User: The target is a ketopantoate reductase family protein from Pseudomonadota.

Target sequence: MSGPKWPGRGMSGTTGRGELVIERSKASNDIARALIAADVPTEISDNVRGVLWAKLITNCAYNALSAITQLPYGRLVKGEGITAVMHDNVDECVAVAKTDGVTLPGDVDVAVRKIAETAAGQYASTAQDLARGKRSEIDHLNGFIVRRGEALGVATPANRLLHAIVKLIESK

Starting binder sequence: GEEDIELLMRIAFEDFFDAEFGGDEDVSDEAIYRFYMKIREALERLLRRTDDEEDKALIRRLIRFFEREYRRFMERRRR

In silico complex, binder last:
Amino acid sequence: MSGPKWPGRGMSGTTGRGELVIERSKASNDIARALIAADVPTEISDNVRGVLWAKLITNCAYNALSAITQLPYGRLVKGEGITAVMHDNVDECVAVAKTDGVTLPGDVDVAVRKIAETAAGQYASTAQDLARGKRSEIDHLNGFIVRRGEALGVATPANRLLHAIVKLIESK
Amino acid sequence: GEEDIELLMRIAFEDFFDAEFGGDEDVSDEAIYRFYMKIREALERLLRRTDDEEDKALIRRLIRFFEREYRRFMERRRR
């Protein structure tokens, strides 16, 4: 039998839609203009790598937990010990990013905590994939952090555990 | 590397499609397709008026990126 039914549109009316971020280049103004005209909010950044890493870290913090529990973000953070796990996860991701030479924008841990407030009704795409019996992107999220940490000598035990549990669920 | 950037862009774009249409059973597949086609057509028009080969390569990469992510989103939605 299929997994839990997803509610309709907009688990939250204030879902945190990310703008697409592109690197500054000769073409970047024309590209951004074309995308904006097509209703794709787009910004040009001198630190695209850092912006994209921040999004990766946010996904690493929420996607596996949402997938394992089939809960929306606002309910996840009410679980005993969950925010401490998320903090450990984010600390690992930040350590990997910094060791890899990435300059992270702002305070990523603060930004991650705010997501549970601004997108409280949201389910991760990973949760939706698992509910439908599909392979998720977890190898490219927590799995990426684990592999990069191993290459850089940075311990990532929280990310490793979350990655492993999701892979087991996928294999059922 | 460039593979790392493309992977990170996939994650960012997946979030964008999910935020726009994720969980919205009322939006039709046709509406999602038209949104994707608007993006593709805008980039194709830009490609046609672009002379620099490096800029063309970037625009082509973006076209392929959006096509791949649209297909993945629709596959996820239908299963």

Advisor: All structures and binding outcomes here are computed predictions, not measurements.

User: Evaluate I5E/L8Q/D18N/E20K: better, worse or equivalent? In the binder's first helix, I5 packs against target R49, L8 against L52 and L56, and D18 grazes S125; E20 has no steady contact.

Advisor: Predicted to be about equivalent, so the start remains the working design. The binder shifts, E5 and N18 have no steady partner, Q8 keeps target L56, and K20 grazes D39. Some loss of greasy contact here seems tolerable.

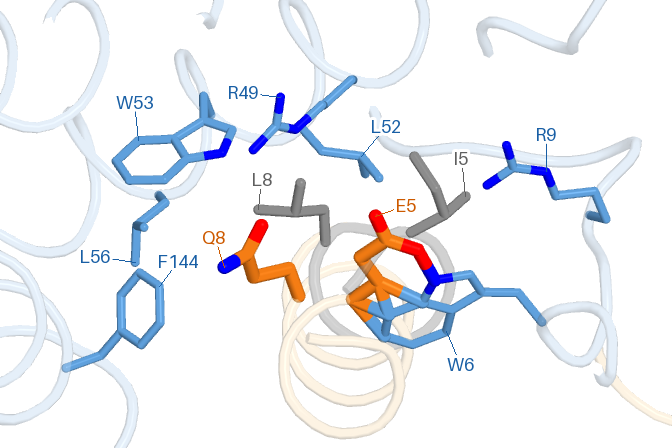
L8Q and I5E near target R49, L52 and L56, with old side chains gray, new ones orange and target residues blue. Dashes in these pictures mark polar contacts in a single prediction; a bond that most other predictions lack is treated as absent in the text.

User: How is predicted binding affected by L8S/E25S/I39E/I59L? Binder L8 lies on target L52 and L56, loop residue E25 brushes R9 and R132, I39 in helix 2 meets V40, and I59 in helix 3 meets I31.

Advisor: Negatively, the prediction says. The binder moves and S25 has no lasting contact. E39 and L59 keep their partners, but S8 reaches only target L52. A small polar serine and a charged glutamate probably suit these hydrophobic surfaces poorly.

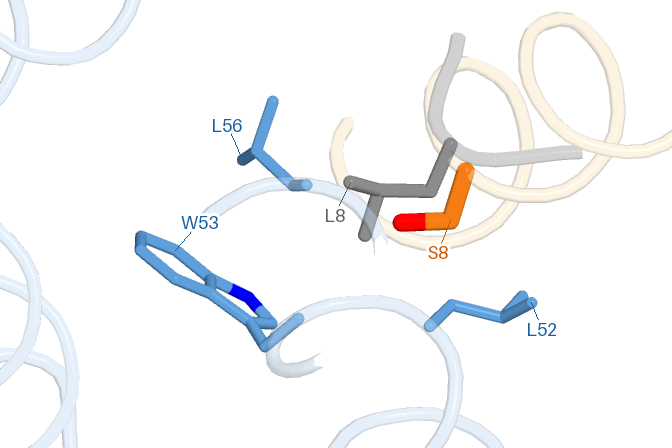
L8S beside target L52, W53 and L56.

User: How would modelled binding shift with E14Q/D18N? In helix 1, E14 hydrogen-bonds to target S125, which D18 grazes.

Advisor: It is predicted to strengthen, and this variant becomes the working design. Q14 rests against target E137, N18 takes over at S125, and binder R76 gains a salt bridge to E137. Removing two negative charges plausibly eases the approach to that acidic residue.

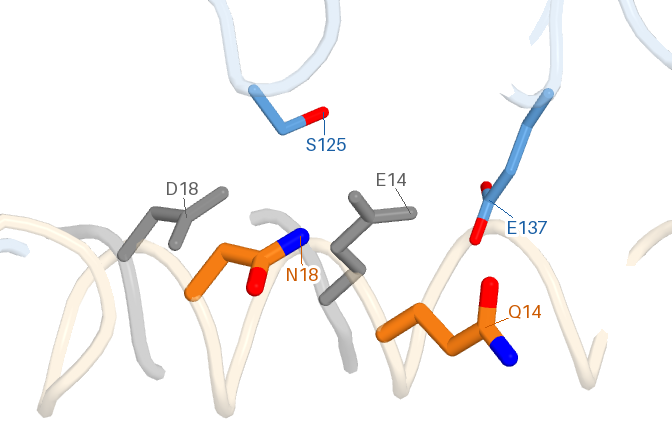
E14Q and D18N with target S125 and E137.

User: Is the target predicted to be bound less tightly after N18L/F66L? Binder N18 sits on target S125, and F66, in helix 3, on L20 and L35.

Advisor: Yes, less tightly in the prediction. The binder repositions, with L18 still on S125 but L66 without steady contact. Leucine may be too short to replace the ring, though either replacement could be responsible.

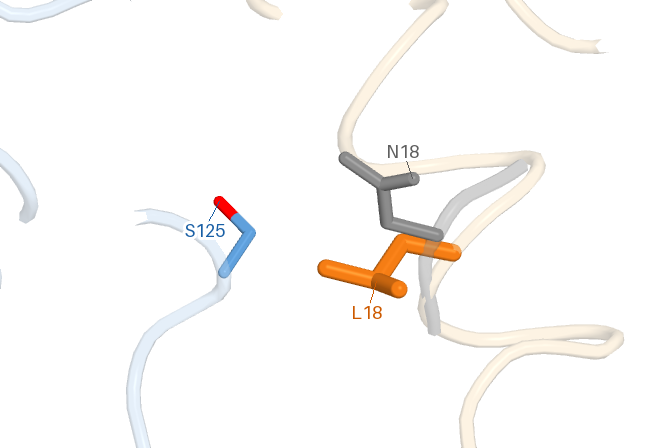
N18L next to target S125.

User: Is K38Y/D52Q/D55W/F66M predicted to give stronger binding than the working design? Binder K38 and D52 form salt bridges with target D39 and K26, D55 lies against K26 and A27, and F66 against L20 and L35.

Advisor: No, predicted binding weakens greatly. The binder has no reliable placement, so new contacts cannot be described. Removing two charge pairs and the phenylalanine together may be too much.

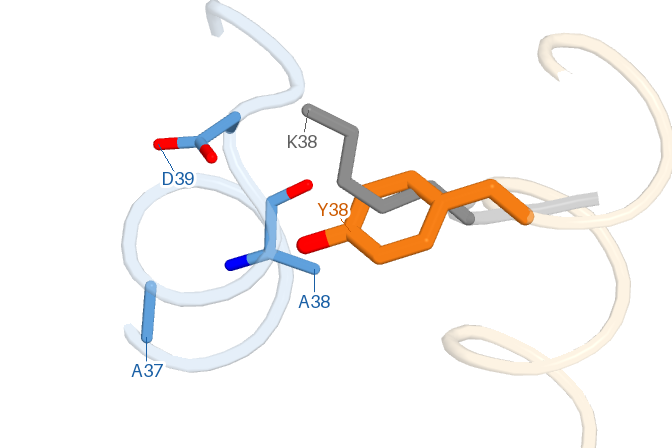
K38Y with target A37, A38 and D39.

User: Evaluate A19V/D55A/L58A/F66H: better, worse or equivalent? Binder A19 has no steady partner, while in helix 3, D55 touches target K26 and A27, L58 touches I31, and F66 touches L20 and L35.

Advisor: A worse binder, as modelled. In a shifted arrangement, V19 and H66 hold no contact, A55 keeps target A27, and A58 no longer reaches I31. Thinner hydrophobic packing along helix 3 is a likely cause.

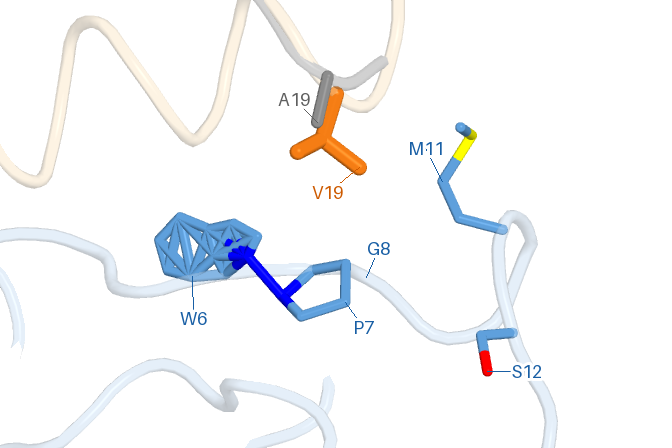
A19V near target W6, P7 and G8.

User: How is computed binding affected by N18Q/L46F? Binder N18 rests on target S125, and L46, in helix 2, on D30 and I31.

Advisor: Very negatively, according to the prediction. Yet Q18 adds a hydrogen bond to target Q128, and F46 adds contact with A27. Binder A42 loses target A34, hinting that the ring wedges the helices apart, but the contacts do not explain so large a drop.

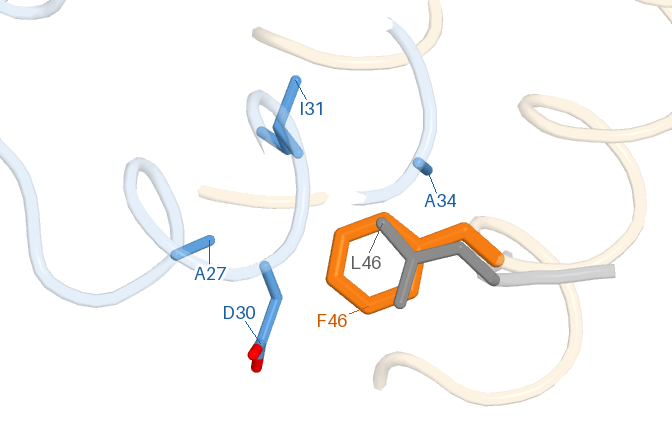
L46F against target A27, D30, I31 and A34.

User: How would predicted binding shift with D24E/R78H? Binder loop residue D24 has no steady contact, and R78, ending helix 3, skims target K134.

Advisor: It is not expected to shift, and the working design stays. Neither new side chain holds onto the target, which suggests both positions are peripheral.

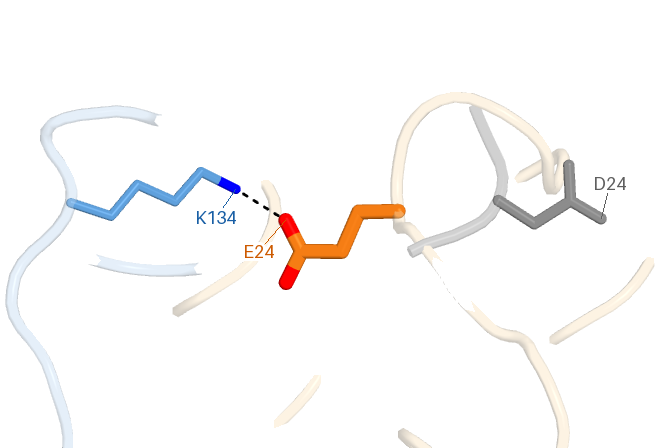
D24E and target K134, with the old binder laid onto the new pose.

User: Is the target expected to be bound less tightly after L8Y/I11L/E20K/R79Q? Binder L8 contacts target L52, W53 and L56, I11 contacts H140 and L141, E20 has no steady partner, and terminal R79 brushes K134.

Advisor: No, about equally tightly by prediction, so nothing is kept. Y8 hydrogen-bonds to target W53 and reaches F144, L11 keeps L141, K20 pairs with D39, and Q79 leans on K134. But the binder shifts and D15 loses its hydrogen bond to target N59, so gains and losses may cancel.

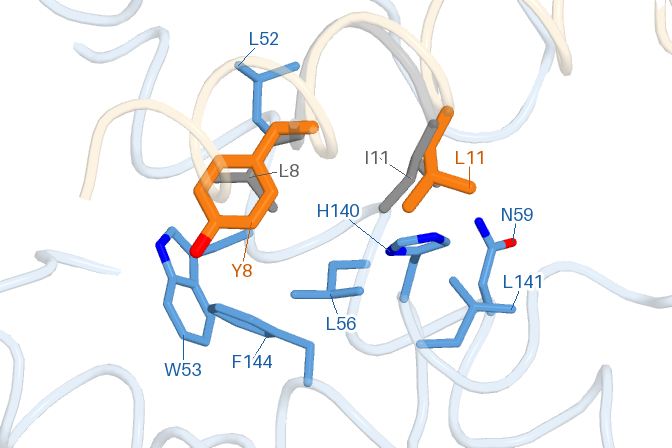
L8Y and I11L among target L52, W53, L141 and F144.

User: Is D4E/I11L/I39V/R76K expected to give stronger binding? Binder D4 touches target F144 near the like-charged D100, I11 touches H140 and L141, and I39 touches V40. R76 forms salt bridges with D129 and E137 and a backbone hydrogen bond with K134.

Advisor: Yes, stronger binding is predicted, making this the working design. E4, still near target D100, gains a salt bridge to R49 and a hydrogen bond to W53. L11 keeps L141, V39 makes only light contacts, and K76 retains D129 and K134. Glutamate's extra reach is an attractive explanation, though no variant isolates it.

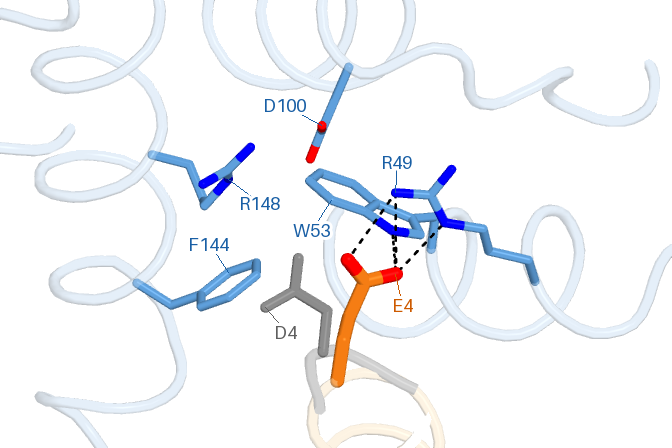
D4E with target R49, W53 and D100.

User: Evaluate L11Q/G22T/F66V/R79Q: better, worse or equivalent? Binder L11 packs against target L141, loop residue G22 grazes Q128, F66 covers L20 and L35, and R79 sits near the like-charged R132.

Advisor: Computed to be worse. Q11 stays on target L141, T22 makes only glancing contacts, and Q79 hydrogen-bonds to the R135 backbone. V66 loses its contacts, and binder L62 leaves target I31. Weaker helix 3 packing and a polar group against L141 could both contribute.

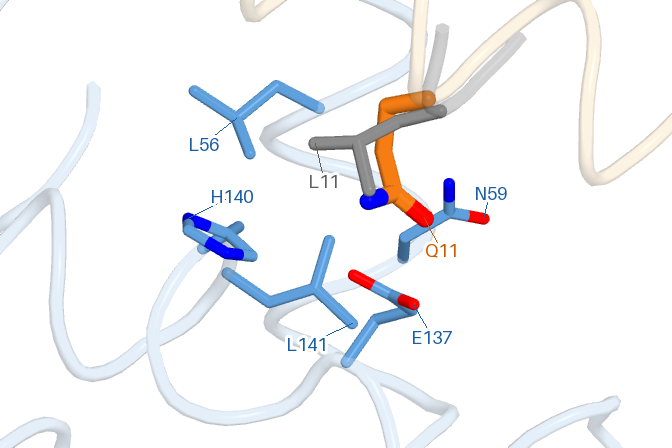
L11Q near target E137, H140 and L141.

User: How is modelled binding affected by L11M/F16N? In helix 1, L11 meets target L141, and F16 meets W6 and G18.

Advisor: Negatively, in the prediction. The binder moves, and M11 spreads across target L56, H140 and L141, while N16 only skims the ring's former partners. Losing the aromatic surface may outweigh what methionine adds.

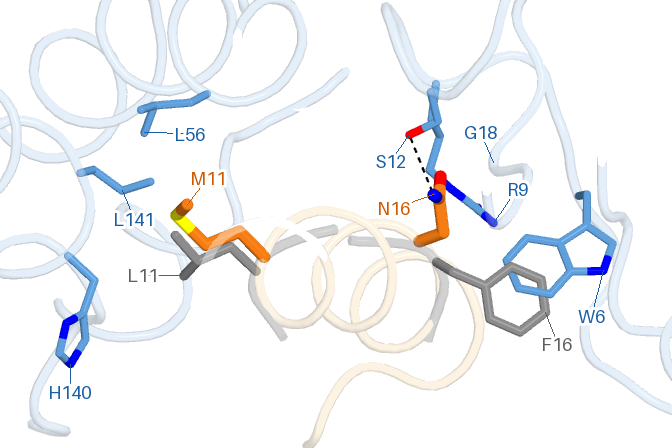
F16N and L11M with target W6, G18, L56, H140 and L141.

User: How would computed binding shift with I5T/V39I/A42S/K76I? Binder I5 lies on target R49, V39 and A42 lightly touch the stretch from A34 to V40, and K76 bonds with D129 and K134.

Advisor: It is expected to weaken. I39 packs against target V40 and S42 hydrogen-bonds to the A34 backbone, but T5 leaves R49 and I76 has no steady partner. The binder shifts, and D15 loses target N59. Isoleucine cannot replace lysine's salt bridge, which may be part of the cost.

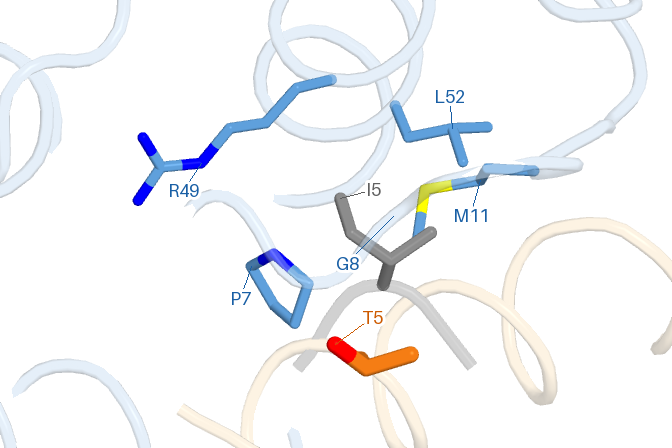
I5T near target P7, G8, M11 and R49.

User: Is the target predicted to be bound less tightly after E20K/D55G? Binder E20 now rests against target W6, and D55 against K26 and A27.

Advisor: No, predicted binding is about equal, and the working design stands. K20 just reaches target D39, and G55 just reaches A27. The side chain at binder position 55 appears dispensable.

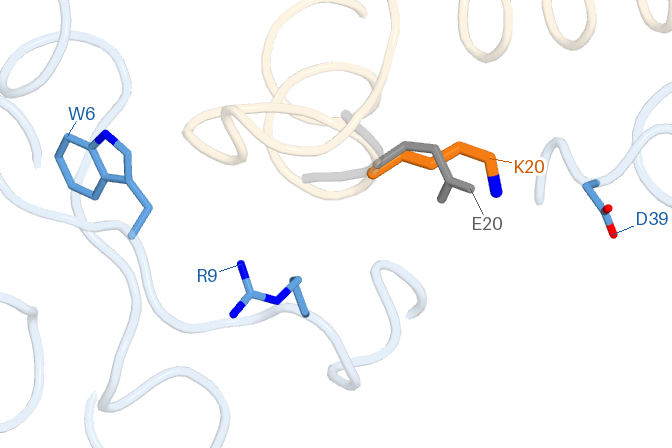
E20K with target W6, R9 and D39.

User: Is Q14S/G22Y/D55H/F66I predicted to give stronger binding? Binder Q14 hydrogen-bonds to target E137, G22 brushes Q128, D55 touches K26 and A27, and F66 touches L20 and L35.

Advisor: No, modelled binding weakens sharply. The binder shifts, with Y22 against target Q128 and H55 keeping both neighbours, but neither S14 nor I66 holds a contact. Both are probably too short, costing an anchor on each of two helices.

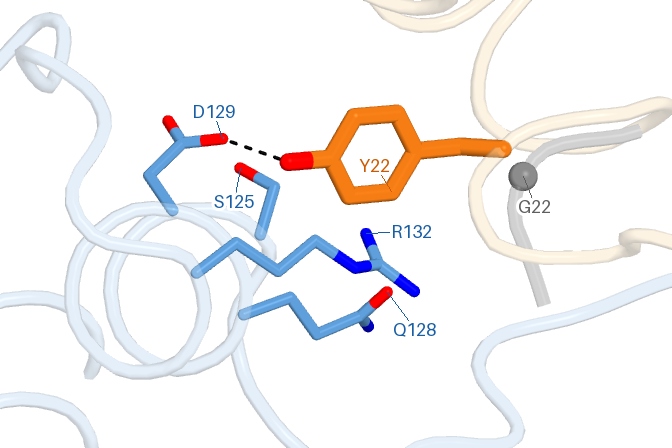
G22Y near target S125, Q128, D129 and R132.

User: Evaluate E4R/G22S: better, worse or equivalent? Binder E4 bonds with target R49 and W53, close to D100, and G22 grazes Q128.

Advisor: Predicted to be worse. S22 still grazes target Q128, while R4 gives up both bonds and lies against F144 and the like-charged R148. The charge reversal is the likelier cause.

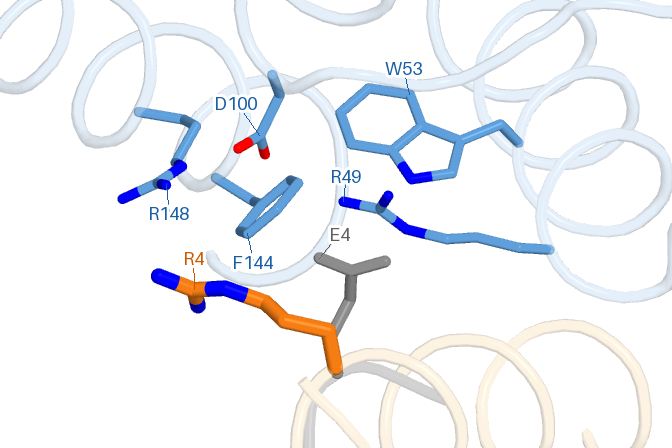
E4R among target R49, W53, F144 and R148.

User: How is predicted binding affected by E3D/L7M/E20K/E25P? Binder loop residues E3 and E25 have no steady contacts, L7 packs against target H140, and E20 against W6.

Advisor: Positively, by prediction, so this becomes the working design. M7 spans target H140 and F144, K20 forms a salt bridge with D39, and binder F13 gains target L20. D3 and P25 stay unengaged. E20K also appears in three variants that change little, so methionine's reach or a loop stiffened by proline may matter as well.

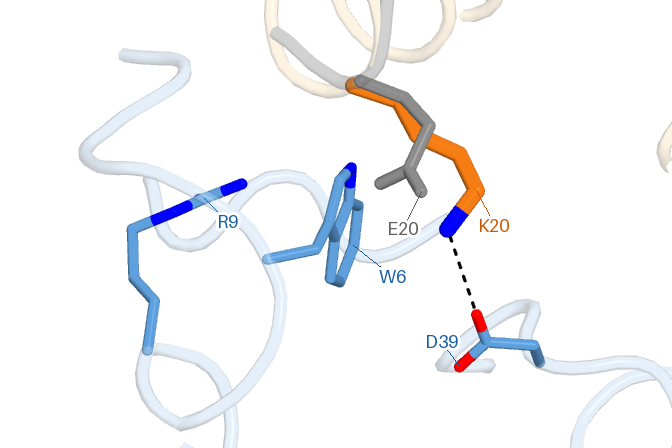
E20K beside target W6, R9 and D39.

User: Which design is best overall, and what does this target want?

Advisor: That last variant is best, ranking far above the start with a confidently predicted interface.

Final sequence: GEDEIEMLMRLAFQDFFNAKFGGDPDVSDEAIYRFYMKVREALERLLRRTDDEEDKALIRRLIRFFEREYRRFMEKRRR

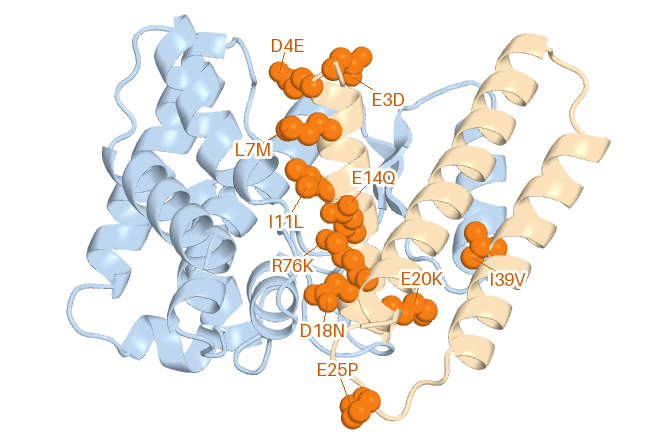
The whole final complex, with the target pale blue, the binder pale orange and side chains that differ from the start as orange spheres.

Since replacements come in groups, individual roles are inferred. The predictions favor hydrophobic side chains along binder helix 1: M7 on target H140 and F144, L8 on L52 and L56, L11 on L141, and F16 on V40. Binder L46, L58, I59 and L62 surround target I31, and F66 covers L20, L35 and V40. Every variant replacing F66 is predicted to bind worse.

Around this packing, they favor matched polar partners: binder E4 for target R49 and W53, R10 and neutral Q14 for E137, D15 for N59, N18 for S125 and Q128, K20 for D39, D52 for K26, and K76 for D129.

Binder positions 24, 55 and 78 look more forgiving. The predictions argue against giving up the rings at 16 and 66, and against arginine at 4, serine at 8 or 14, phenylalanine at 46 and isoleucine at 76.